# Fitting a minibinder to the charged surface of YhbY

How does a small helical protein grip a surface rich in arginine and lysine? These flexible, positively charged side chains are comfortable in water, so a binder must repay the cost of taking that water away. The target here is the ribosome assembly RNA-binding protein YhbY. Computation, not measurement, supplies all the structures and decides whether each mutation strengthens, weakens or preserves binding.

Target sequence: MSLSQAQKKAFRSIGHHLDPVVTVSENGLSEGVIAELNRALSDHELVKVKLALPERDDRTAMLEELVAASGGELVQKIGKVALLYRHNPKGNPKLSNIKRFEEHHGRR

Starting binder: NLPEEYFKVYIKAVKILGGKLFRRLFRKAKRRIREANEGKELSEEEEQELVHDVMSLLLGALEDHLKEDGEPTEKEAEEMVDDVIEQVISEQ

Backbone model:
Amino acid sequence: MSLSQAQKKAFRSIGHHLDPVVTVSENGLSEGVIAELNRALSDHELVKVKLALPERDDRTAMLEELVAASGGELVQKIGKVALLYRHNPKGNPKLSNIKRFEEHHGRR
Amino acid sequence: NLPEEYFKVYIKAVKILGGKLFRRLFRKAKRRIREANEGKELSEEEEQELVHDVMSLLLGALEDHLKEDGEPTEKEAEEMVDDVIEQVISEQ
């Protein structure tokens, strides 16, 4: 199910504070990079990636590959940084960058 | 007239980009927003709000870049504003 624009806006606010979990370079998407991205999405749901590619068109193409390989959804891409989201209903809420943030604000 | 909050964003962006680059990117954002809304009756206030959205997102990206990679080049700033413009237009 696709994120609403309101959800993307909220997720961008959360994502601003995240450190990148992986960096993707001209070497492309190794099995190790894909595995690390999938683990990070499973644990954290919202993740930041760095696209260490000098050309904007290459970054766009890489993001399409990342989305296809992970099943995630692109939340934002500005410059060399992108936010990806993948819901994990069976994940640990304490690890989720979405649920952890909501729990903290939802209490008070 | 521009709300005071818009002015604060623009001053910060000018400090990072310099006046010349800021004006060029600002004009680009305004042009791209008008082109995306060609055929719609977009008020000047609505246009100013969309341009502000672009500049606010650009400022955030510039500040992140300063923290991670130092001062952006003109090419990097241009690419950031292009990305931000595309995001704002897609969310209209």

The binder meets YhbY with helices 3 and 4. Each binder mutant is made from, and compared with, the reference, meaning the best design so far. Its mutations carry forward only if it becomes the new reference.

## Helix 3 and the target's strands

Problem: Binder Asp64, on helix 3, only grazes target His16. What does p.Asp64Thr do?

Solution: It is predicted to be beneficial and becomes the reference. Thr64 rests against target Val81, and binder Glu68 gains contact with target Pro20. Threonine's methyl group probably suits the nonpolar valine better than a carboxylate does.

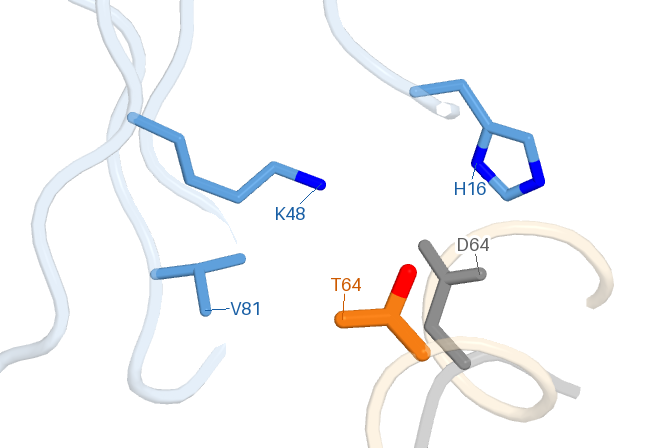
The p.Asp64Thr site with target His16, Lys48 and Val81, showing the old side chain in gray, the new in orange and target residues in blue. The close-ups each come from a single predicted structure, whose polar contacts are dashed; the text follows the consensus of the predictions, so the two can differ.

## Helix 4 and the basic residues opposite

Problem: On helix 4, Glu76 forms a salt bridge with target Lys80, while Glu91 pairs with target Arg12 and touches Gln5. How does p.Glu76Ser + p.Glu91Leu fare?

Solution: Predicted binding is greatly reduced. Ser76 has no steady partner, and Leu91 keeps only target Gln5. The lost charge pairs are the likely cause, though their shares cannot be separated.

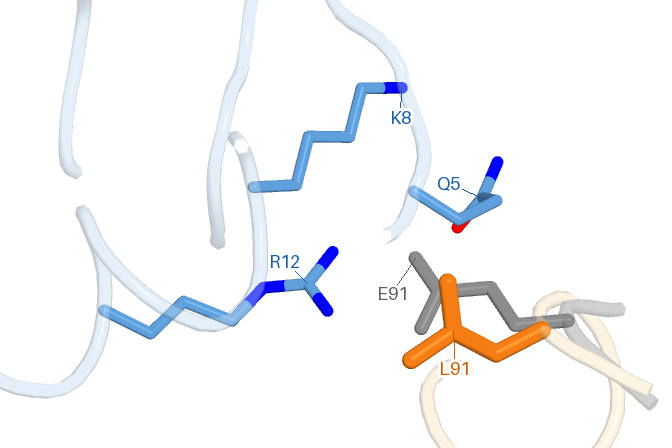
The p.Glu91Leu site with target Gln5, Lys8 and Arg12.

Problem: Glu79, on helix 4, lies against target Arg56 and pairs with Arg59. What follows from p.Glu79Ser?

Solution: The mutant underperforms in silico. Ser79 hydrogen-bonds to target Arg59, probably a poor substitute for a salt bridge. Binder Thr64 and Lys67 also lose target Val81 and Asp19, respectively.

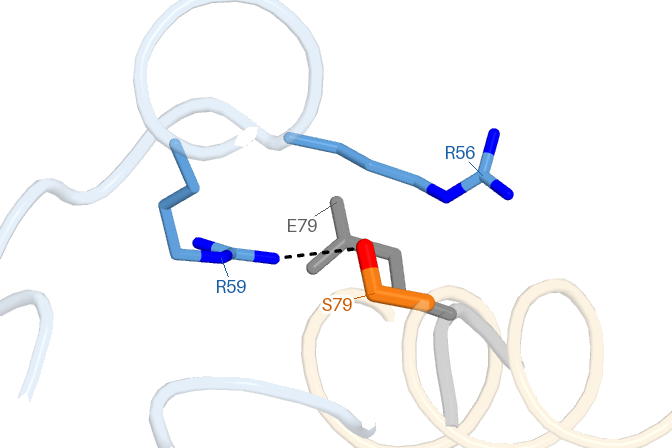
The p.Glu79Ser site with target Arg56 and Arg59.

Problem: Gly60, on helix 3, brushes target His16, while Glu79 engages target Arg56 and Arg59. What about p.Gly60Asn + p.Glu79Trp?

Solution: It is predicted to bind worse. Asn60 meets target His16 and Trp79 lies against target Glu55 and Arg56, but binder Ala61 and Met80 lose their packing against target Ile78. The new contacts apparently cannot offset this and the missing bridge to Arg59.

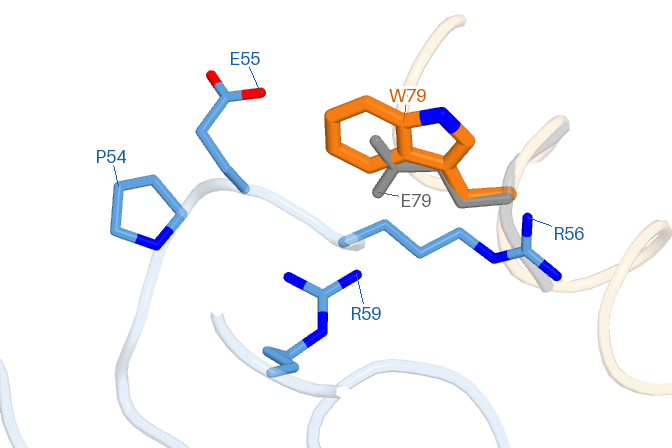
The p.Glu79Trp site with target Pro54, Glu55, Arg56 and Arg59.

Problem: Glu86, on helix 4, pairs with target Arg56. What is the effect of p.Glu86Asp?

Solution: It is predicted to be neutral, so Glu86 stays. Asp86 makes the same salt bridge, suggesting that either length reaches.

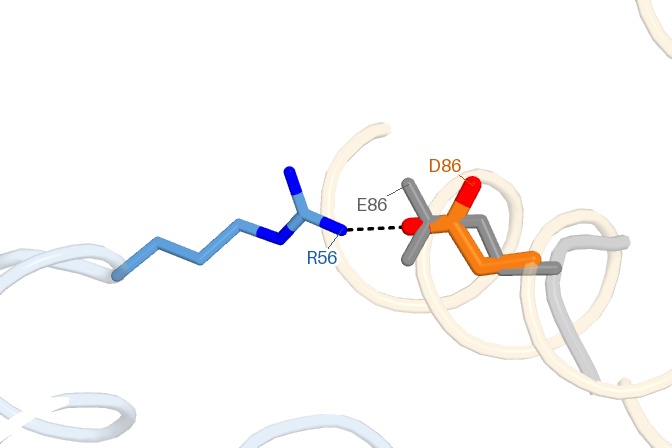
The p.Glu86Asp site with target Arg56.

Problem: Binder Glu79 contacts target Arg56 and Arg59, and Glu91 contacts target Gln5 and Arg12. What happens when p.Glu79Asp + p.Glu91Asp shortens both?

Solution: Predicted binding is improved, and this mutant becomes the reference. Both aspartates keep their arginine contacts, though Asp91 leaves Gln5. Binder Lys75 gains a hydrogen bond to the backbone of target Pro54, and binder Gln87 settles against target Gln76, while binder Met80 loosens from target Ile78. Shorter acids may pair with less loss of flexibility, but neither mutation can be credited alone.

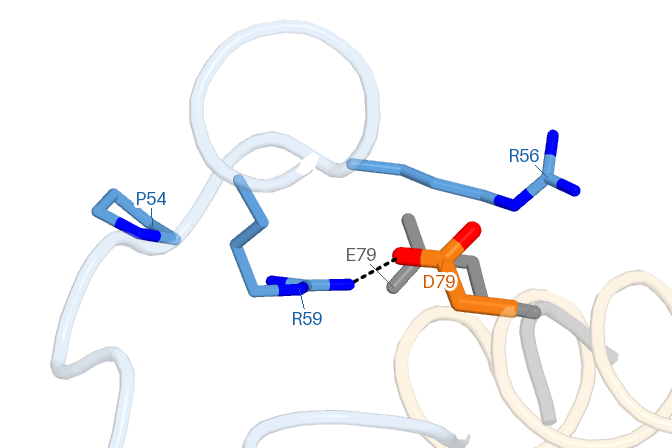
The p.Glu79Asp site with target Pro54, Arg56 and Arg59.

Problem: Binder Glu76 lies along target Lys80 in a salt bridge. What does p.Glu76Lys do?

Solution: It comes out far behind in the prediction. Lys76 finds no stable contact, probably because Lys80 repels it. A set of helix 3 contacts also disappears: binder Thr64, Lys67 and Glu68 with target Val81, Asp19 and Pro20, respectively.

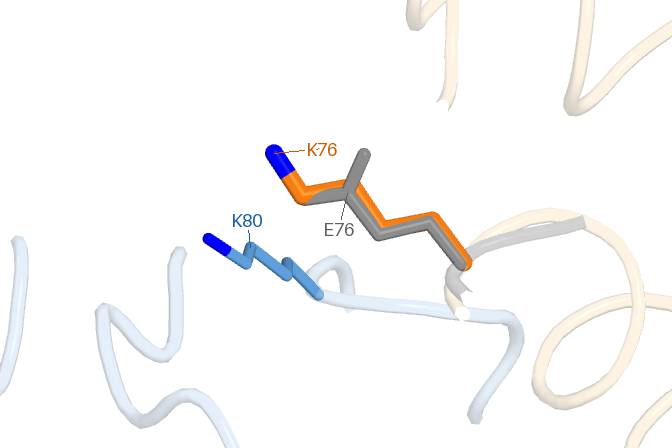
The p.Glu76Lys site with target Lys80.

Problem: Arg24, on helix 2, has no lasting target contact, and Met80, on helix 4, skims target Ile78 and Gly79. How does p.Arg24Glu + p.Met80Ile compare?

Solution: Predicted binding is essentially unchanged, and neither mutation is kept. Glu24 and Ile80 are as little involved as their predecessors, which likely explains the tolerance.

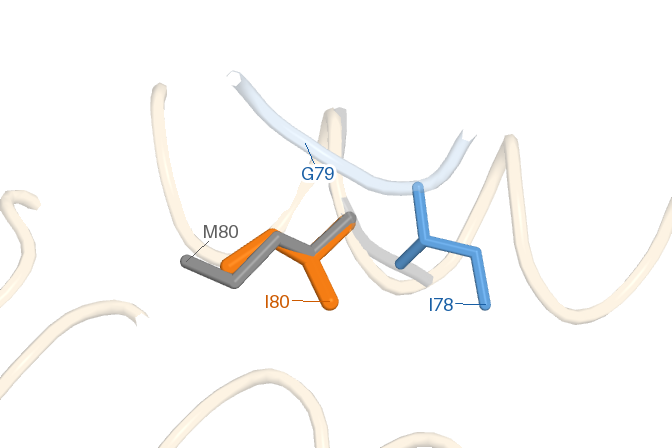
The p.Met80Ile site with target Ile78 and Gly79.

Problem: Binder Asp79 touches target Arg56 and pairs with Arg59. What comes of p.Asp79Ala?

Solution: It is predicted to be deleterious. Ala79 still touches Arg56 but cannot pair with Arg59, and helix 3 loses target Val81, Asp19 and Pro20. As with serine, the missing charge seems to matter.

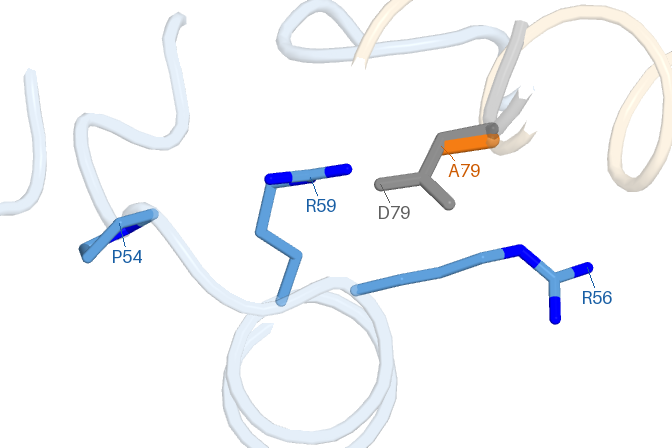
The p.Asp79Ala site with target Pro54, Arg56 and Arg59.

Problem: Binder Glu76 and Asp91 pair with target Lys80 and Arg12, respectively. Where does p.Glu76Lys + p.Asp91Ser land?

Solution: It underperforms severely in silico. The complex cannot be modelled reliably, so no contacts can be read from it. Since p.Glu76Lys alone carries a large penalty, the serine's part is unknown.

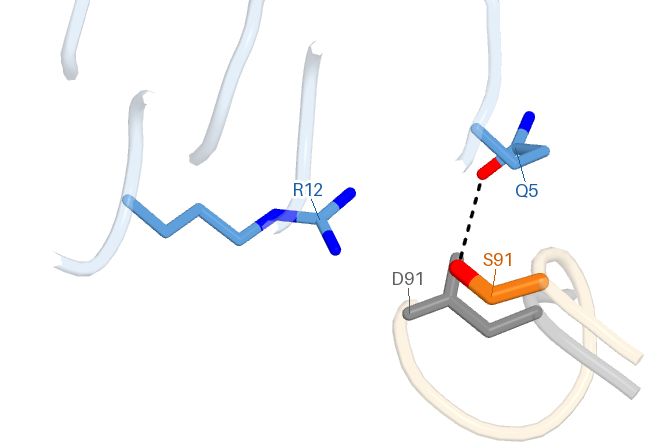
The p.Asp91Ser site with target Gln5 and Arg12.

## Across helices 3 and 4

Problem: Binder Thr64 rests on target Val81, and Asp79 engages target Arg56 and Arg59. What does p.Thr64Ser + p.Asp79Glu yield?

Solution: Predicted binding is reduced. Ser64 loses Val81, while Glu79 keeps both arginines. Binder Glu68 lets go of target Pro20 and Lys50, and binder Lys75 of target Pro54. The missing methyl group, the longer acid or both may be responsible.

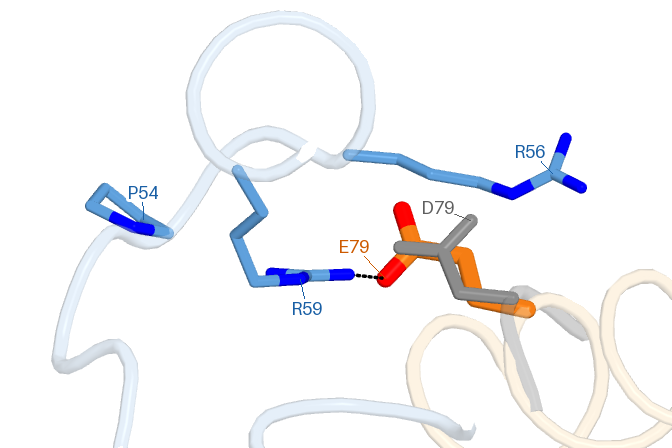
The p.Asp79Glu site with target Pro54, Arg56 and Arg59.

Problem: Lys67, on helix 3, pairs with target Asp19, as binder Asp91 does with target Arg12. How does p.Lys67Gln + p.Asp91Asn fare?

Solution: It is predicted to bind much worse. Gln67 has no regular partner, and Asn91 touches target Gln5 instead. Packing against target Val81, Pro20 and Gln76 also goes. Neutral amides apparently cannot replace the charge at one or both positions.

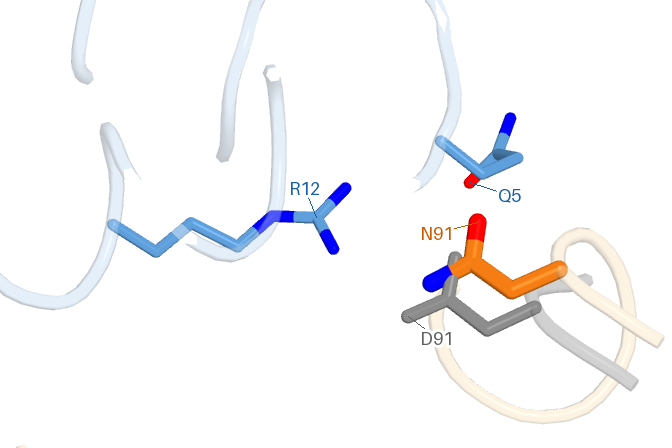
The p.Asp91Asn site with target Gln5 and Arg12.

Problem: Asp69, on helix 3, pairs with target Lys50. Asp83, on helix 4, bridges target Arg56 and Lys77, lies against Lys77 and Ile78, and hydrogen-bonds to the Gly79 backbone. What about p.Asp69Gln + p.Asp83Glu?

Solution: It is predicted to be strongly deleterious. Gln69 trades Lys50 for a hydrogen bond to target Lys80. Glu83 keeps the polar contacts but not the packing, and binder Lys75 loses target Pro54. Lost charge and poorer fit could each contribute.

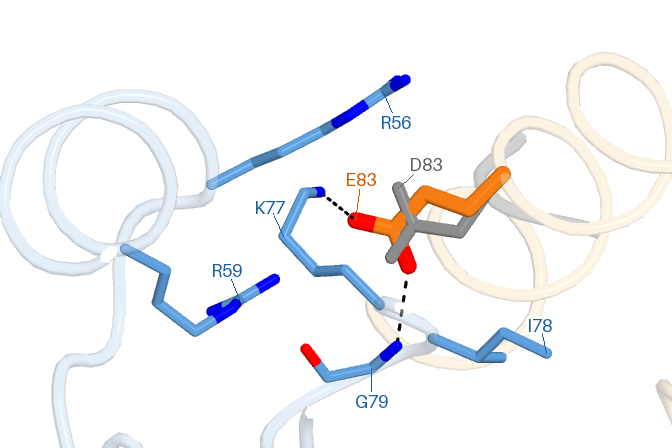
The p.Asp83Glu site with target Arg56, Arg59, Lys77, Ile78 and Gly79.

Problem: Ala61, on helix 3, sits just within reach of target Ile78. What does p.Ala61Val do?

Solution: It comes out behind in the prediction. Binder Val61 and Leu57 now press against Ile78, but helix 3 loses target Val81, Asp19 and Pro20. The added bulk may shift the helix.

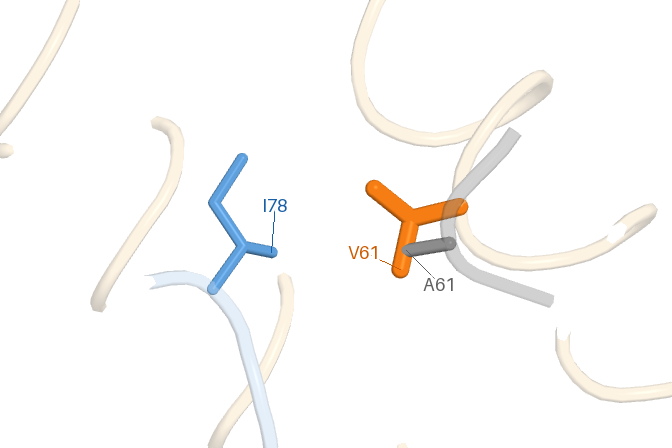
The p.Ala61Val site with target Ile78.

Problem: Binder Asp69 pairs with target Lys50, and Asp79 engages target Arg56 and Arg59. What follows from p.Asp69Leu + p.Asp79Ala?

Solution: The mutant is predicted to bind worse. Leu69 lies against target Lys50 and Lys80, while Ala79 hardly reaches the arginines. Among other shifts, binder Glu68 leaves Lys50 and nears the like charge of target Asp19. Because p.Asp79Ala also falls behind alone, leucine need not be at fault, and its packing may partly replace the salt bridge.

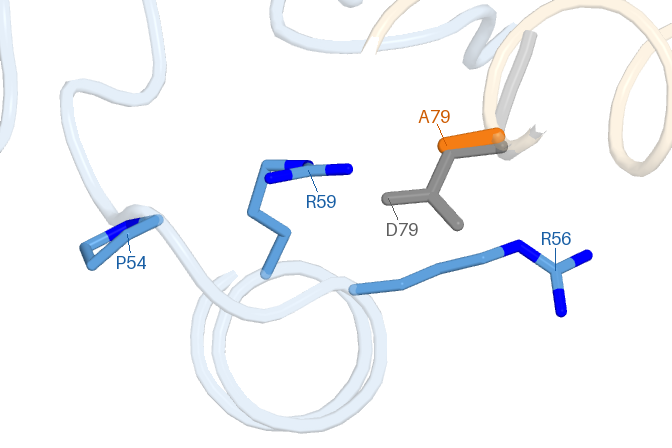
The p.Asp79Ala site with target Pro54, Arg56 and Arg59.

Problem: Leu57, on helix 3, grazes target Gln76, and binder Met80 skims target Ile78 and Gly79. How does p.Leu57Ile + p.Met80Tyr compare?

Solution: It underperforms in silico. Ile57 brushes Ile78 and Tyr80 settles on Ile78 and Gly79, yet helix 3 loses target Val81, Asp19 and Pro20. A closer local fit may again come at the expense of contacts elsewhere.

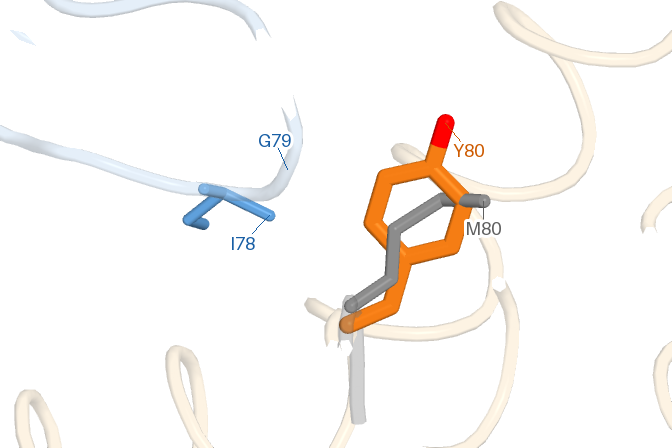
The p.Met80Tyr site with target Ile78 and Gly79.

Problem: Binder Ala61 lightly touches target Ile78, and Asp69 pairs with target Lys50. What comes of p.Ala61Ser + p.Asp69His?

Solution: Predicted binding is sharply reduced. Ser61 remains marginal, His69 scarcely meets Lys50, and helix 3 loses target Val81, Asp19 and Pro20. Losing the salt bridge without compensating packing is a plausible cause, though the serine may contribute.

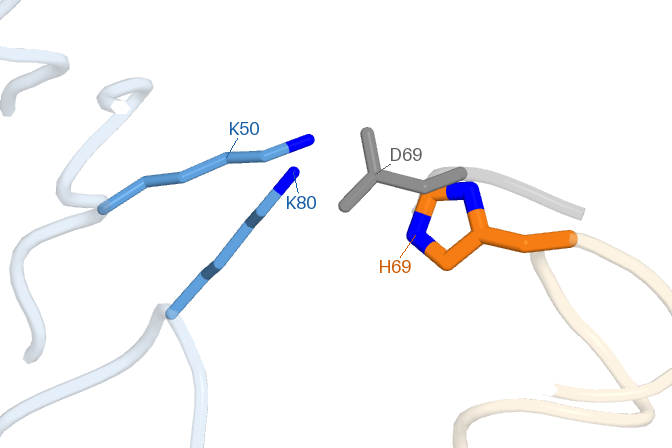
The p.Asp69His site with target Lys50 and Lys80.

Problem: Binder Glu86 still pairs with target Arg56. What does p.Glu86Asp do now that the reference carries Asp79 and Asp91?

Solution: It is again predicted to be neutral and is not kept. The salt bridge persists, suggesting that length matters little here.

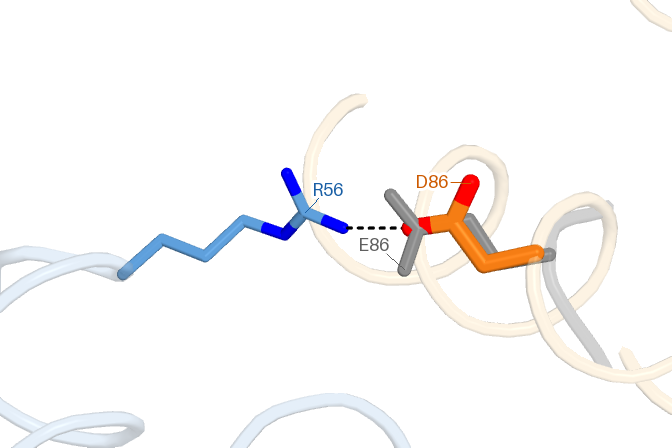
The p.Glu86Asp site with target Arg56.

## The interface as a whole

The best design carries p.Asp64Thr + p.Glu79Asp + p.Glu91Asp. It is predicted to bind far better than the starting binder, and its interface is modelled with confidence.

Final binder: NLPEEYFKVYIKAVKILGGKLFRRLFRKAKRRIREANEGKELSEEEEQELVHDVMSLLLGALETHLKEDGEPTEKEAEDMVDDVIEQVISDQ

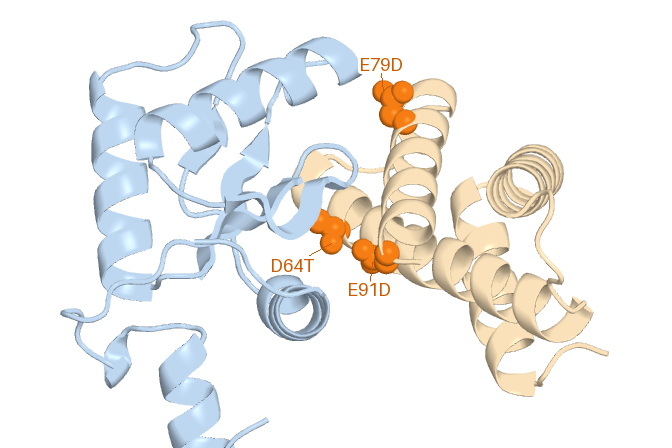
The final complex, with the target in pale blue, the binder in pale orange and side chains that differ from the start as orange spheres.

The predictions favor a row of binder acids on helix 4 facing the target's basic residues: Glu76 for Lys80, Asp79 for Arg59, Asp83 for Arg56 and Lys77, either acid at 86 for Arg56, and Asp91 for Arg12. Single mutations support the charge at 76 and 79, whereas the case for 83 and 91 rests on combined ones. Binder Val84 and Gln87, both untested, add packing against target Ile78 and Gln76.

On helix 3, they favor threonine at 64 against target Val81, a small residue at 61 and, less certainly, Lys67 and Asp69 opposite target Asp19 and Lys50. They disfavor a positive charge facing target Lys80, neutral replacements for the paired acids of helix 4, and added bulk near target Ile78 that costs helix 3 its other contacts.